# Mutational analysis of a minibinder against a SocA-like Panacea domain protein

The starting design is a helical, 74-residue minibinder modelled against an antitoxin SocA-like Panacea domain-containing protein from Corynebacterium.

Target sequence: MKTFTAREIAEWFVSWAEEMEDADLTPLKLQKLLYYAKGAFLRASGGVPLFSDRMEAWAHGPVVVELYHQLKGCGRNAIDPDTFVSDEFCWDDFRDVEEVLIETWQKYGPYSAWALRNKTHTESPWLKNFNADERAIEISDADLKEYFC

Starting binder sequence: MEIPEWMKEFLENFEKKHGKFSSLSEFIKEFYSNGNFRDFLRIAVKHGYKDRKSIREALKEFREAMKKRFEEER

Structure prediction before any mutation:
């Protein structure tokens, strides 16, 4: 089974949004979809993480740190698939996780980025780890399992 | 109708498996669920649609043909 980076899963979501003709996939929304996808896959797989990239509790919800740095150029705009998705992107690489990713999109894709951000503020992975006065705290796989499983 | 024969065959098999759809939106919902999308992509690759851009064009062509089909059946 292929091991994924958070970037690879993000490329799937950006490609999927393009296919769904959804012009509103911003960095904020993408980050929330990755959080929910990781939680959903932990549940579906019995504990196998979708990706191992570090996730932290930030003011606007869970954030994959490395992806945040990669997306700074977008600002608050919808992510451009032609600049973000690599030429090597291949749908078939995701065959073992596709069902979870599509289900995540179906469940959470209808929400705005801000609605998803607010939803995460009521969930223990973020609540347990957010501290406005301190360095951002990691949201662990155990924190995600406790809430999503 | 300008779609390739393999797309026609895919549609025929899809309708055989899932029954006829009463609307385009019901068709689209089913196409993008239950592994149908992945099956379409796998077949497209066999017919030469191997990079991201060409697969995007195949999907666009298929969706446009389906929209036209439902418009003609109204």
């Amino acid at each position: 089974m292929k091991t994924f980076t958070a970037r690879e899963i993000a490329e799937w979501f950006v490609s999927w949004a393009e296919e769904m003709e959804d012009a509103d996939l911003t960095p904020l929304k993408l980050q929330k979809l990755l959080y929910y996808a990781k939680g959903a896959f932990l549940r579906a797989s019995g504990g196998v993480p979708l990706f191992s990239d570090r996730m932290e509790a930030w003011a606007h919800g869970p954030v994959v740190v490395e992806l945040y740095h990669q997306l700074k150029g977008c600002g608050r705009n919808a992510i451009d698939p032609d600049t973000f998705v690599s030429d090597e992107f291949c749908w078939d690489d995701f065959r073992d996780v596709e069902e979870v990713l599509i289900e995540t999109w179906q469940k959470y894709g209808p929400y705005s980025a801000w609605a998803l951000r607010n939803k995460t503020h009521t969930e223990s992975p973020w609540l347990k780890n957010f501290n406005a006065d301190e360095r951002a705290i990691e949201i662990s796989d155990a924190d995600l399992k406790e809430y999503f499983c | 109708m300008e779609i390739p024969e393999w797309m026609k065959e895919f549609l025929e098999n899809f309708e055989k498996k899932h029954g006829k759809f009463s609307s385009l939106s019901e068709f689209i919902k089913e196409f993008y669920s239950n592994g149908n999308f992945r099956d379409f992509l796998r077949i497209a690759v066999k017919h030469g649609y191997k990079d991201r851009k060409s697969i995007r064009e195949a999907l666009k062509e298929f969706r446009e043909a389906m929209k036209k089909r439902f418009e003609e059946e109204r």

Binder Tyr32 (helix 2) and Phe37 (helix 3) lie against target Trp16 and Glu19, while binder Phe37, Leu41 and Ile55 gather around target Trp91. Binder Arg38 pairs with target Glu98. On helix 4, Arg52 and Arg56 form salt bridges with target Glu18 and Asp82, and Arg63 with target Glu19.

All structures here are computer models, and every effect on binding is predicted from them, not measured. Each variant is built on the baseline, the best design so far, and its mutations carry forward only if it becomes the new baseline.

## F37I

F37I is predicted to weaken binding. Phe37 spans target Trp16, Glu19 and Trp91, and with isoleucine there the binder cannot be placed reliably. A side chain branched close to the backbone may fit this surface poorly.

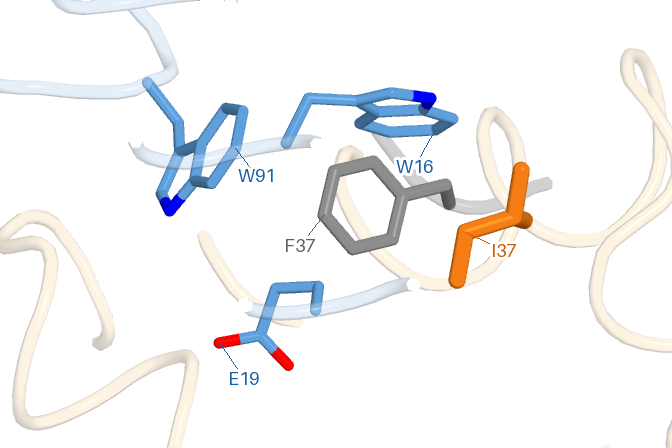
F37I beside target Trp16, Glu19 and Trp91, with the old side chain gray, the new one orange and target residues blue. The close-ups each come from a single predicted structure, whose polar contacts are dashed; some don't hold up in repeat predictions, and the text doesn't count them.

## R38Y, L41M and R56N

Together, R38Y, L41M and R56N are predicted to be deleterious. They remove the charges that pair with target Glu98, Glu18 and Asp82, and alter the side chain against target Trp91. No dependable binding mode emerges, plausibly because attraction to the acidic surface is reduced.

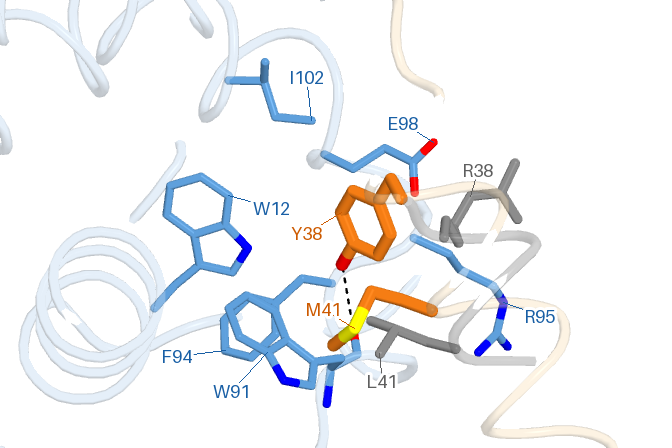
R38Y and L41M near target Trp91, Arg95 and Glu98.

## L41A and R52A

The L41A, R52A variant is predicted to bind far more weakly. Alanine is probably too short to replace Leu41 against target Trp91 or Arg52 against target Pro81 and Val85, and it cannot form the arginine's salt bridges. The binder's placement becomes uncertain.

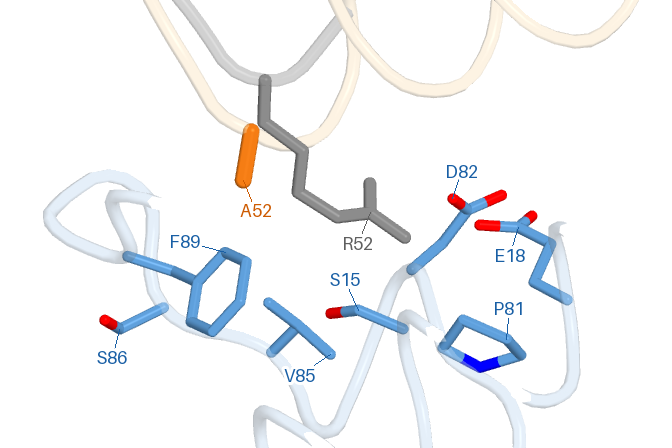
R52A among target Glu18, Pro81, Asp82 and Val85.

## Y32F, L41Y and L59N

Combining Y32F, L41Y and L59N is predicted to be very harmful. Position 32 loses the hydroxyl suited to hydrogen bonding with target Glu19, position 59 turns polar beside that glutamate, and a bulky ring at 41 may crowd target Trp91. Without a trustworthy model, these explanations remain tentative.

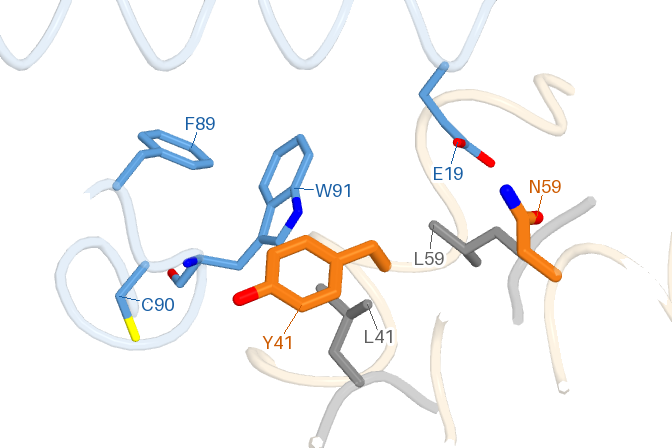
L41Y and L59N overlaid on the baseline pose, with target Glu19 and Trp91.

## L41A and R52F

L41A with R52F is predicted to weaken binding. The leucine against target Trp91 and the charge facing target Glu18 and Asp82 are again removed, leaving the orientation unresolved. The penalty is smaller than with L41A and R52A, so phenylalanine may preserve some of the arginine's packing.

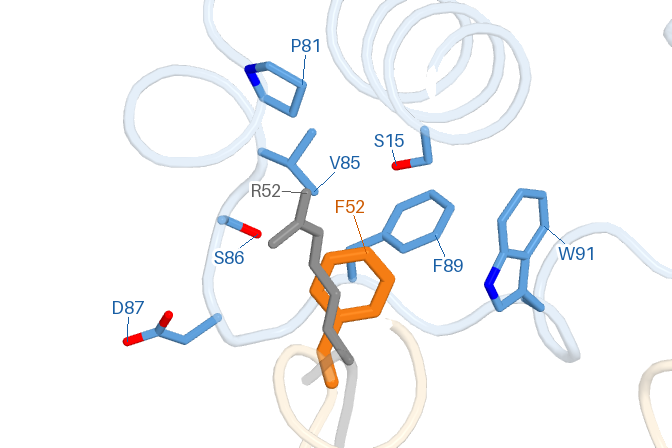
R52F near target Pro81, Val85 and Phe89.

## V45I and I55V

V45I with I55V is predicted to be beneficial, and both enter the baseline. Val45 on helix 3 has no persistent target contact, whereas the larger isoleucine reaches target Asp92. On helix 4, Val55 still meets target Trp91. The extra reach may explain the gain, though neither mutation is tested alone.

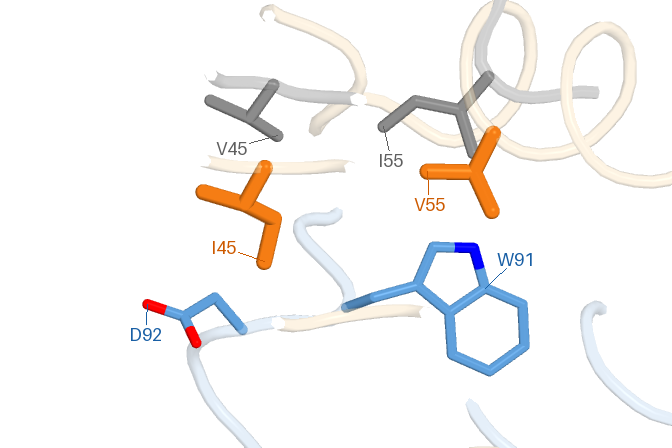
V45I and I55V beside target Trp91 and Asp92.

## N34Y

N34Y is predicted to strengthen binding and is carried forward. In the loop before helix 3, Asn34 touches only target Glu99. Tyrosine also lies against target Glu98 and Ile102, suggesting that its ring covers more of this surface.

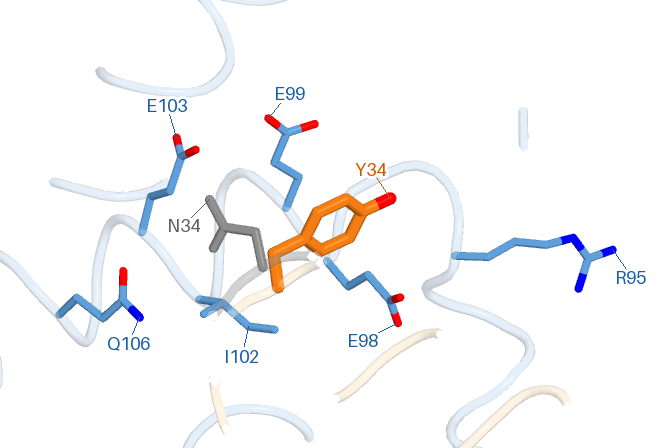
N34Y with target Glu98, Glu99 and Ile102.

## Y32F, Y34D and R38A

The combination of Y32F, Y34D and R38A is predicted to be harmful. Packing on target Trp16 and Met20 by Tyr32, the Tyr34 contacts and the Arg38 salt bridge give way to glancing contacts. Binder Arg42 picks up target Glu98 and binder Phe37 gains packing, apparently without making up the loss.

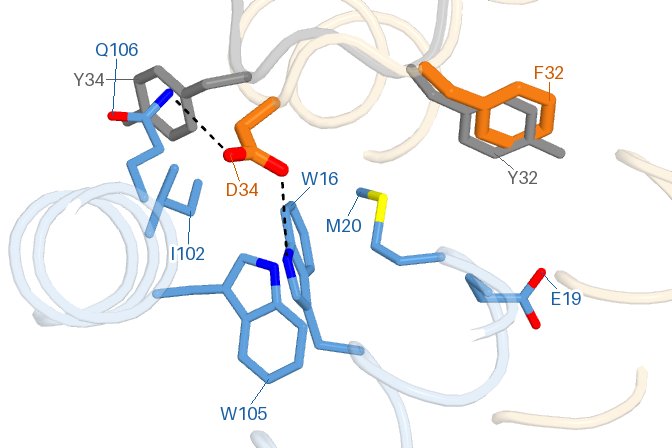
Y34D and Y32F near target Glu19, Met20 and Gln106, with the old binder overlaid on the new pose.

## K50Y

K50Y is predicted to be strongly deleterious. Binder loop residue Lys50 forms a backbone-to-backbone hydrogen bond with target Trp91, and the variant has no reliable placement. Tyrosine could make the same bond, so that contact alone does not explain the result.

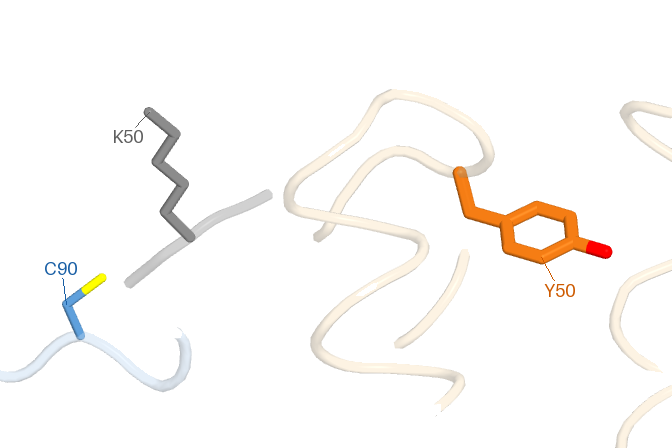
K50Y overlaid on the baseline pose beside target Cys90.

## K50W and R52Y

With K50W and R52Y, the binder is predicted to bind much more weakly. In this baseline, Arg52 rests against target Ser15, Pro81, Val85 and Phe89 while pairing with Glu18 and Asp82. Two positive side chains become neutral rings, which may be why no convincing complex forms.

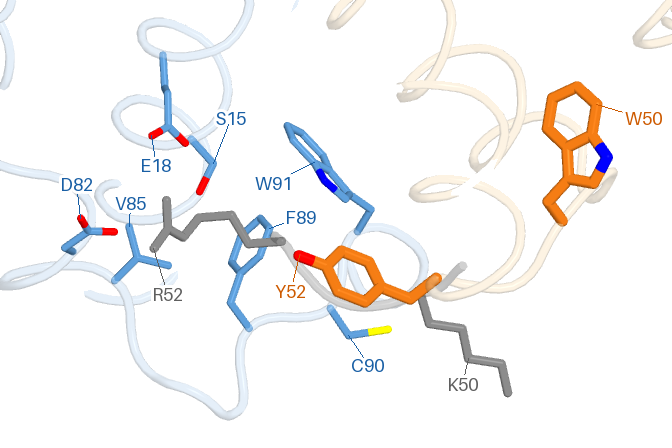
R52Y and K50W overlaid on the baseline pose, with target Glu18, Asp82 and Cys90.

## R52E

R52E alone is predicted to weaken binding sharply. It puts a negative charge where arginine pairs with target Glu18 and Asp82. The bound arrangement is uncertain, but repulsion in place of attraction is a likely cause.

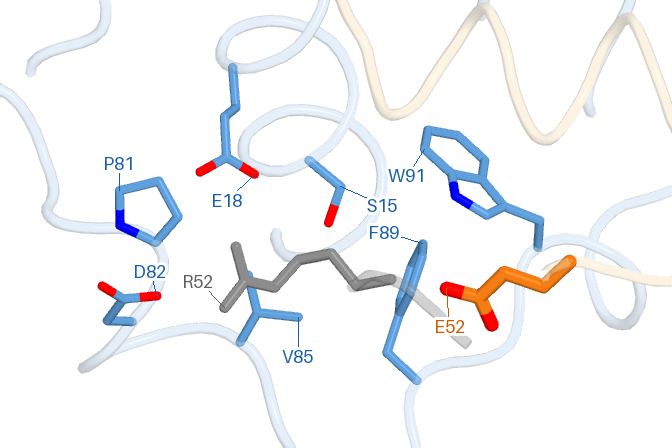
R52E overlaid on the baseline pose near target Glu18 and Asp82.

## R38W

R38W is predicted to be very harmful. Tryptophan lies against target Arg95 but gives up the salt bridge to target Glu98. Binder Arg56 and Arg63 also lose contacts with target Glu19, suggesting that the disturbance spreads to helix 4.

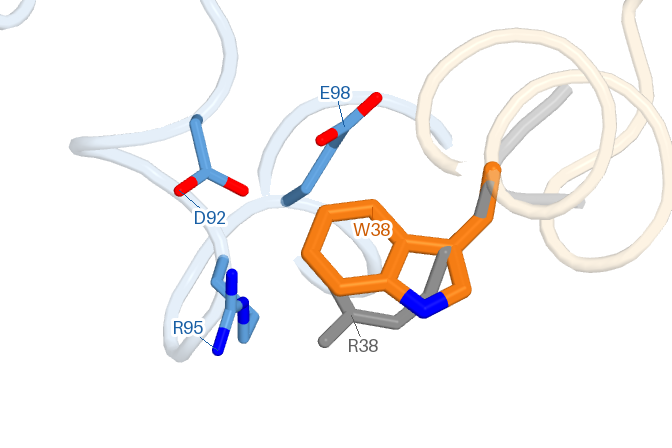
R38W with target Asp92, Arg95 and Glu98.

## Y34D and L41I

Y34D with L41I is predicted to be deleterious. Ile41 still touches target Trp91, but Asp34 keeps none of the tyrosine's contacts, perhaps because target Glu98 and Glu99 repel it. Binder Arg38 also loses its salt bridge. Either mutation could contribute.

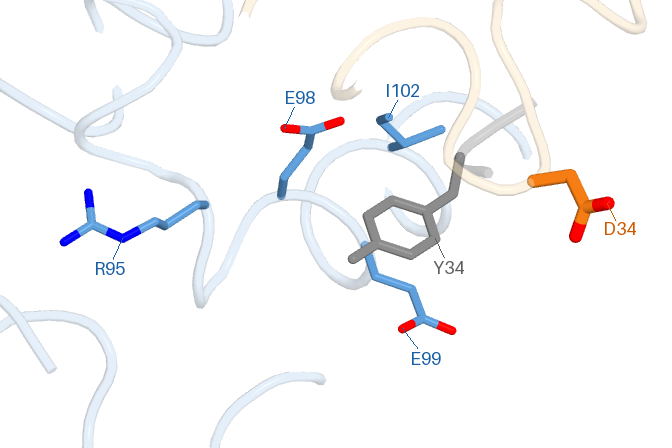
Y34D near target Glu98, Glu99 and Ile102.

## F37V, I45N and R63Y

The variant carrying F37V, I45N and R63Y is predicted to bind far more weakly. It shrinks the side chain on target Trp16, makes the one on target Asp92 polar and removes the charge paired with target Glu19. The resulting model is too uncertain to show which matters most.

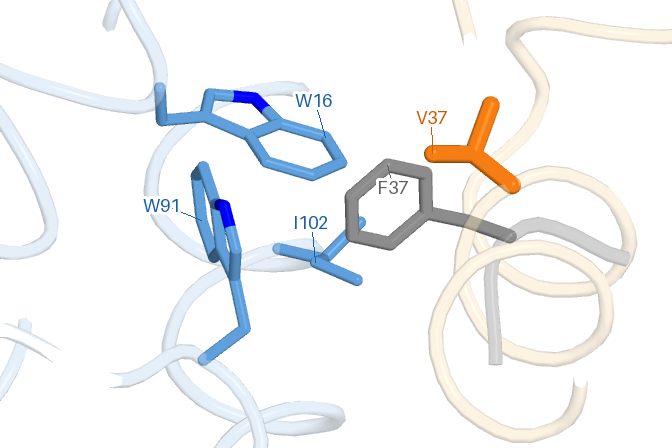
F37V among target Trp16, Trp91 and Ile102.

## Y34N and F37L

Y34N with F37L is predicted to be helpful and becomes the baseline. The restored Asn34 hydrogen bonds to target Trp16 and touches Ile102 and Gln106. Leu37 meets target Trp16, Glu19 and Met20, where the preceding Phe37 meets only Trp16, although binder Tyr32 loses packing. Only F37L separates this design from the earlier V45I, I55V baseline, which points to a benefit from leucine.

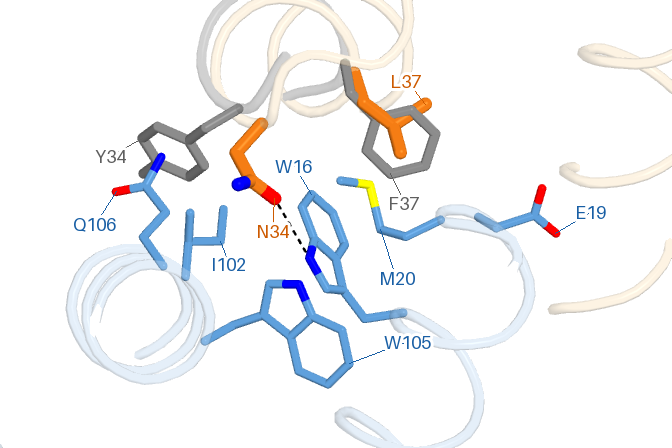
Y34N and F37L near target Trp16, Met20 and Gln106, with the old binder overlaid on the new pose.

## R38E, D51Q and R56Y

Together, R38E, D51Q and R56Y are predicted to weaken binding greatly. Position 38 now shares the charge of target Glu98, and position 56 can no longer form salt bridges with target Glu18 and Glu19. Binder loop residue Asp51 only grazes the target, so the arginine replacements seem likelier reasons for the poorly defined complex.

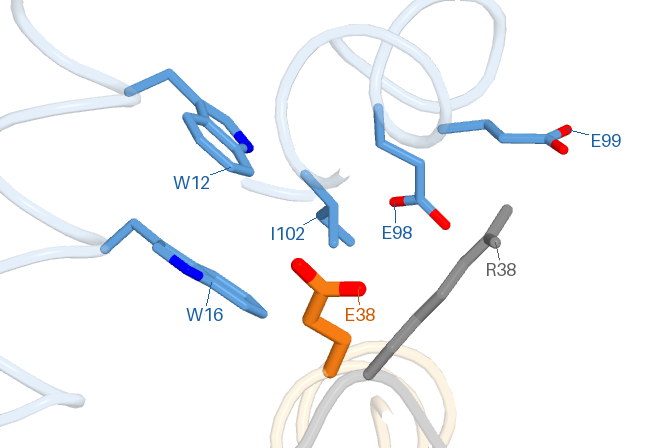
R38E overlaid on the baseline pose near target Glu98 and Ile102.

## L41I and R56K

L41I with R56K is predicted to be harmful. Ile41 stays on target Trp91, while Lys56 keeps the salt bridge to target Glu18 but not the one to Glu19. The lost pairing or the altered shape at 41 could be responsible.

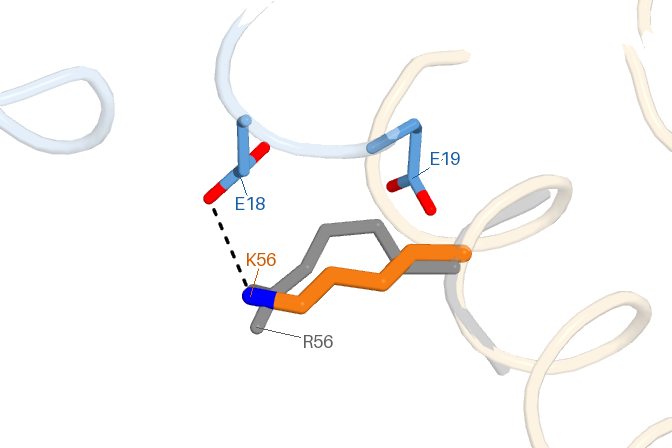
R56K beside target Glu18 and Glu19.

## L41I

On its own, L41I is predicted to be strongly deleterious. Contact with target Trp91 persists, but binder Asn34 loses its hold on target Trp16 and Ile102. Branching nearer the backbone may shift how helix 3 sits. The milder result alongside R56K suggests that lysine is not the problem in that pair.

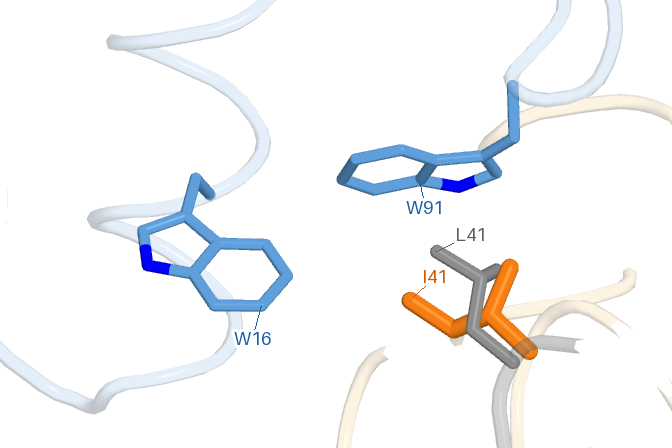
L41I with target Trp16 and Trp91.

## I28R, R38K and R56K

The I28R, R38K, R56K variant is predicted to bind more tightly, and all three mutations are kept. On helix 2, Arg28 forms a salt bridge with target Glu21, where isoleucine has no lasting contact, and binder Tyr32 engages target Met20 and Glu21. Lys38 touches target Glu98 and Ile102 without the former salt bridge, and Lys56 pairs with target Glu18 alone. The gains around Glu21 may outweigh these losses and those at binder Asn34, but no mutation is isolated.

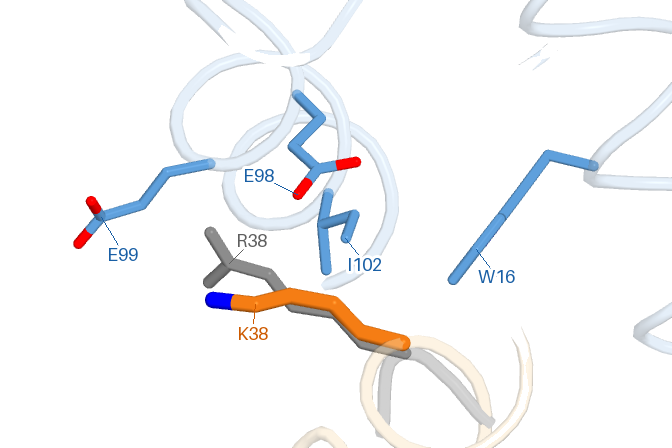
R38K near target Glu98 and Ile102.

## The resulting design and the target's preferences

This last variant is the best overall and is predicted to bind far more tightly than the starting design. Its interface is modelled with confidence, and it carries I28R, F37L, R38K, V45I, I55V and R56K.

Final binder sequence: MEIPEWMKEFLENFEKKHGKFSSLSEFRKEFYSNGNLKDFLRIAIKHGYKDRKSVKEALKEFREAMKKRFEEER

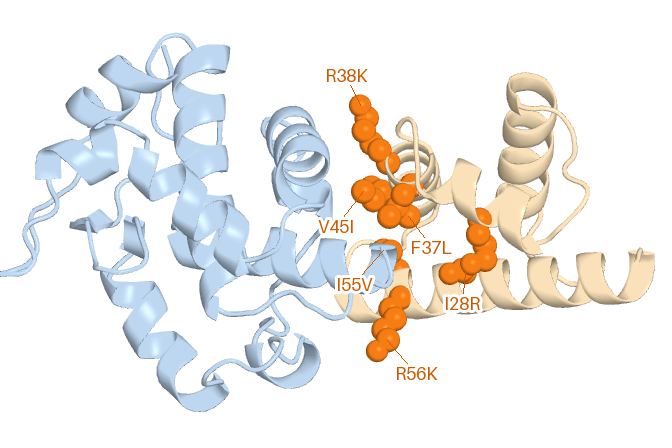
The final complex, with the target pale blue, the binder pale orange and side chains that differ from the start as orange spheres.

The predictions favor a closely fitted aliphatic center. Binder Leu37 covers target Trp16, Glu19 and Met20, while binder Leu41, Ile45 and Val55 surround target Trp91. Shape appears to matter as well as hydrophobicity, since leucine is preferred to isoleucine at both 37 and 41.

Around that center, they favor positive side chains facing the target's acids: binder Arg52 with Glu18 and Asp82, Lys56 with Glu18, Arg28 with Glu21, Arg63 with Glu19 and Glu21, and Arg42 with Asp92 and Glu98. Every improved design also keeps Tyr32, Lys50, and arginine or lysine at 38, whereas position 34 accepts asparagine or tyrosine depending on its neighbors.

The predictions disfavor replacing binder Arg52, removing the positive charge at 38 or 56, and placing aromatic rings at 50, aspartate at 34 or beta-branched residues at 37 and 41. For aspartate at 34 and the charge at 56, that evidence comes only from combined mutations.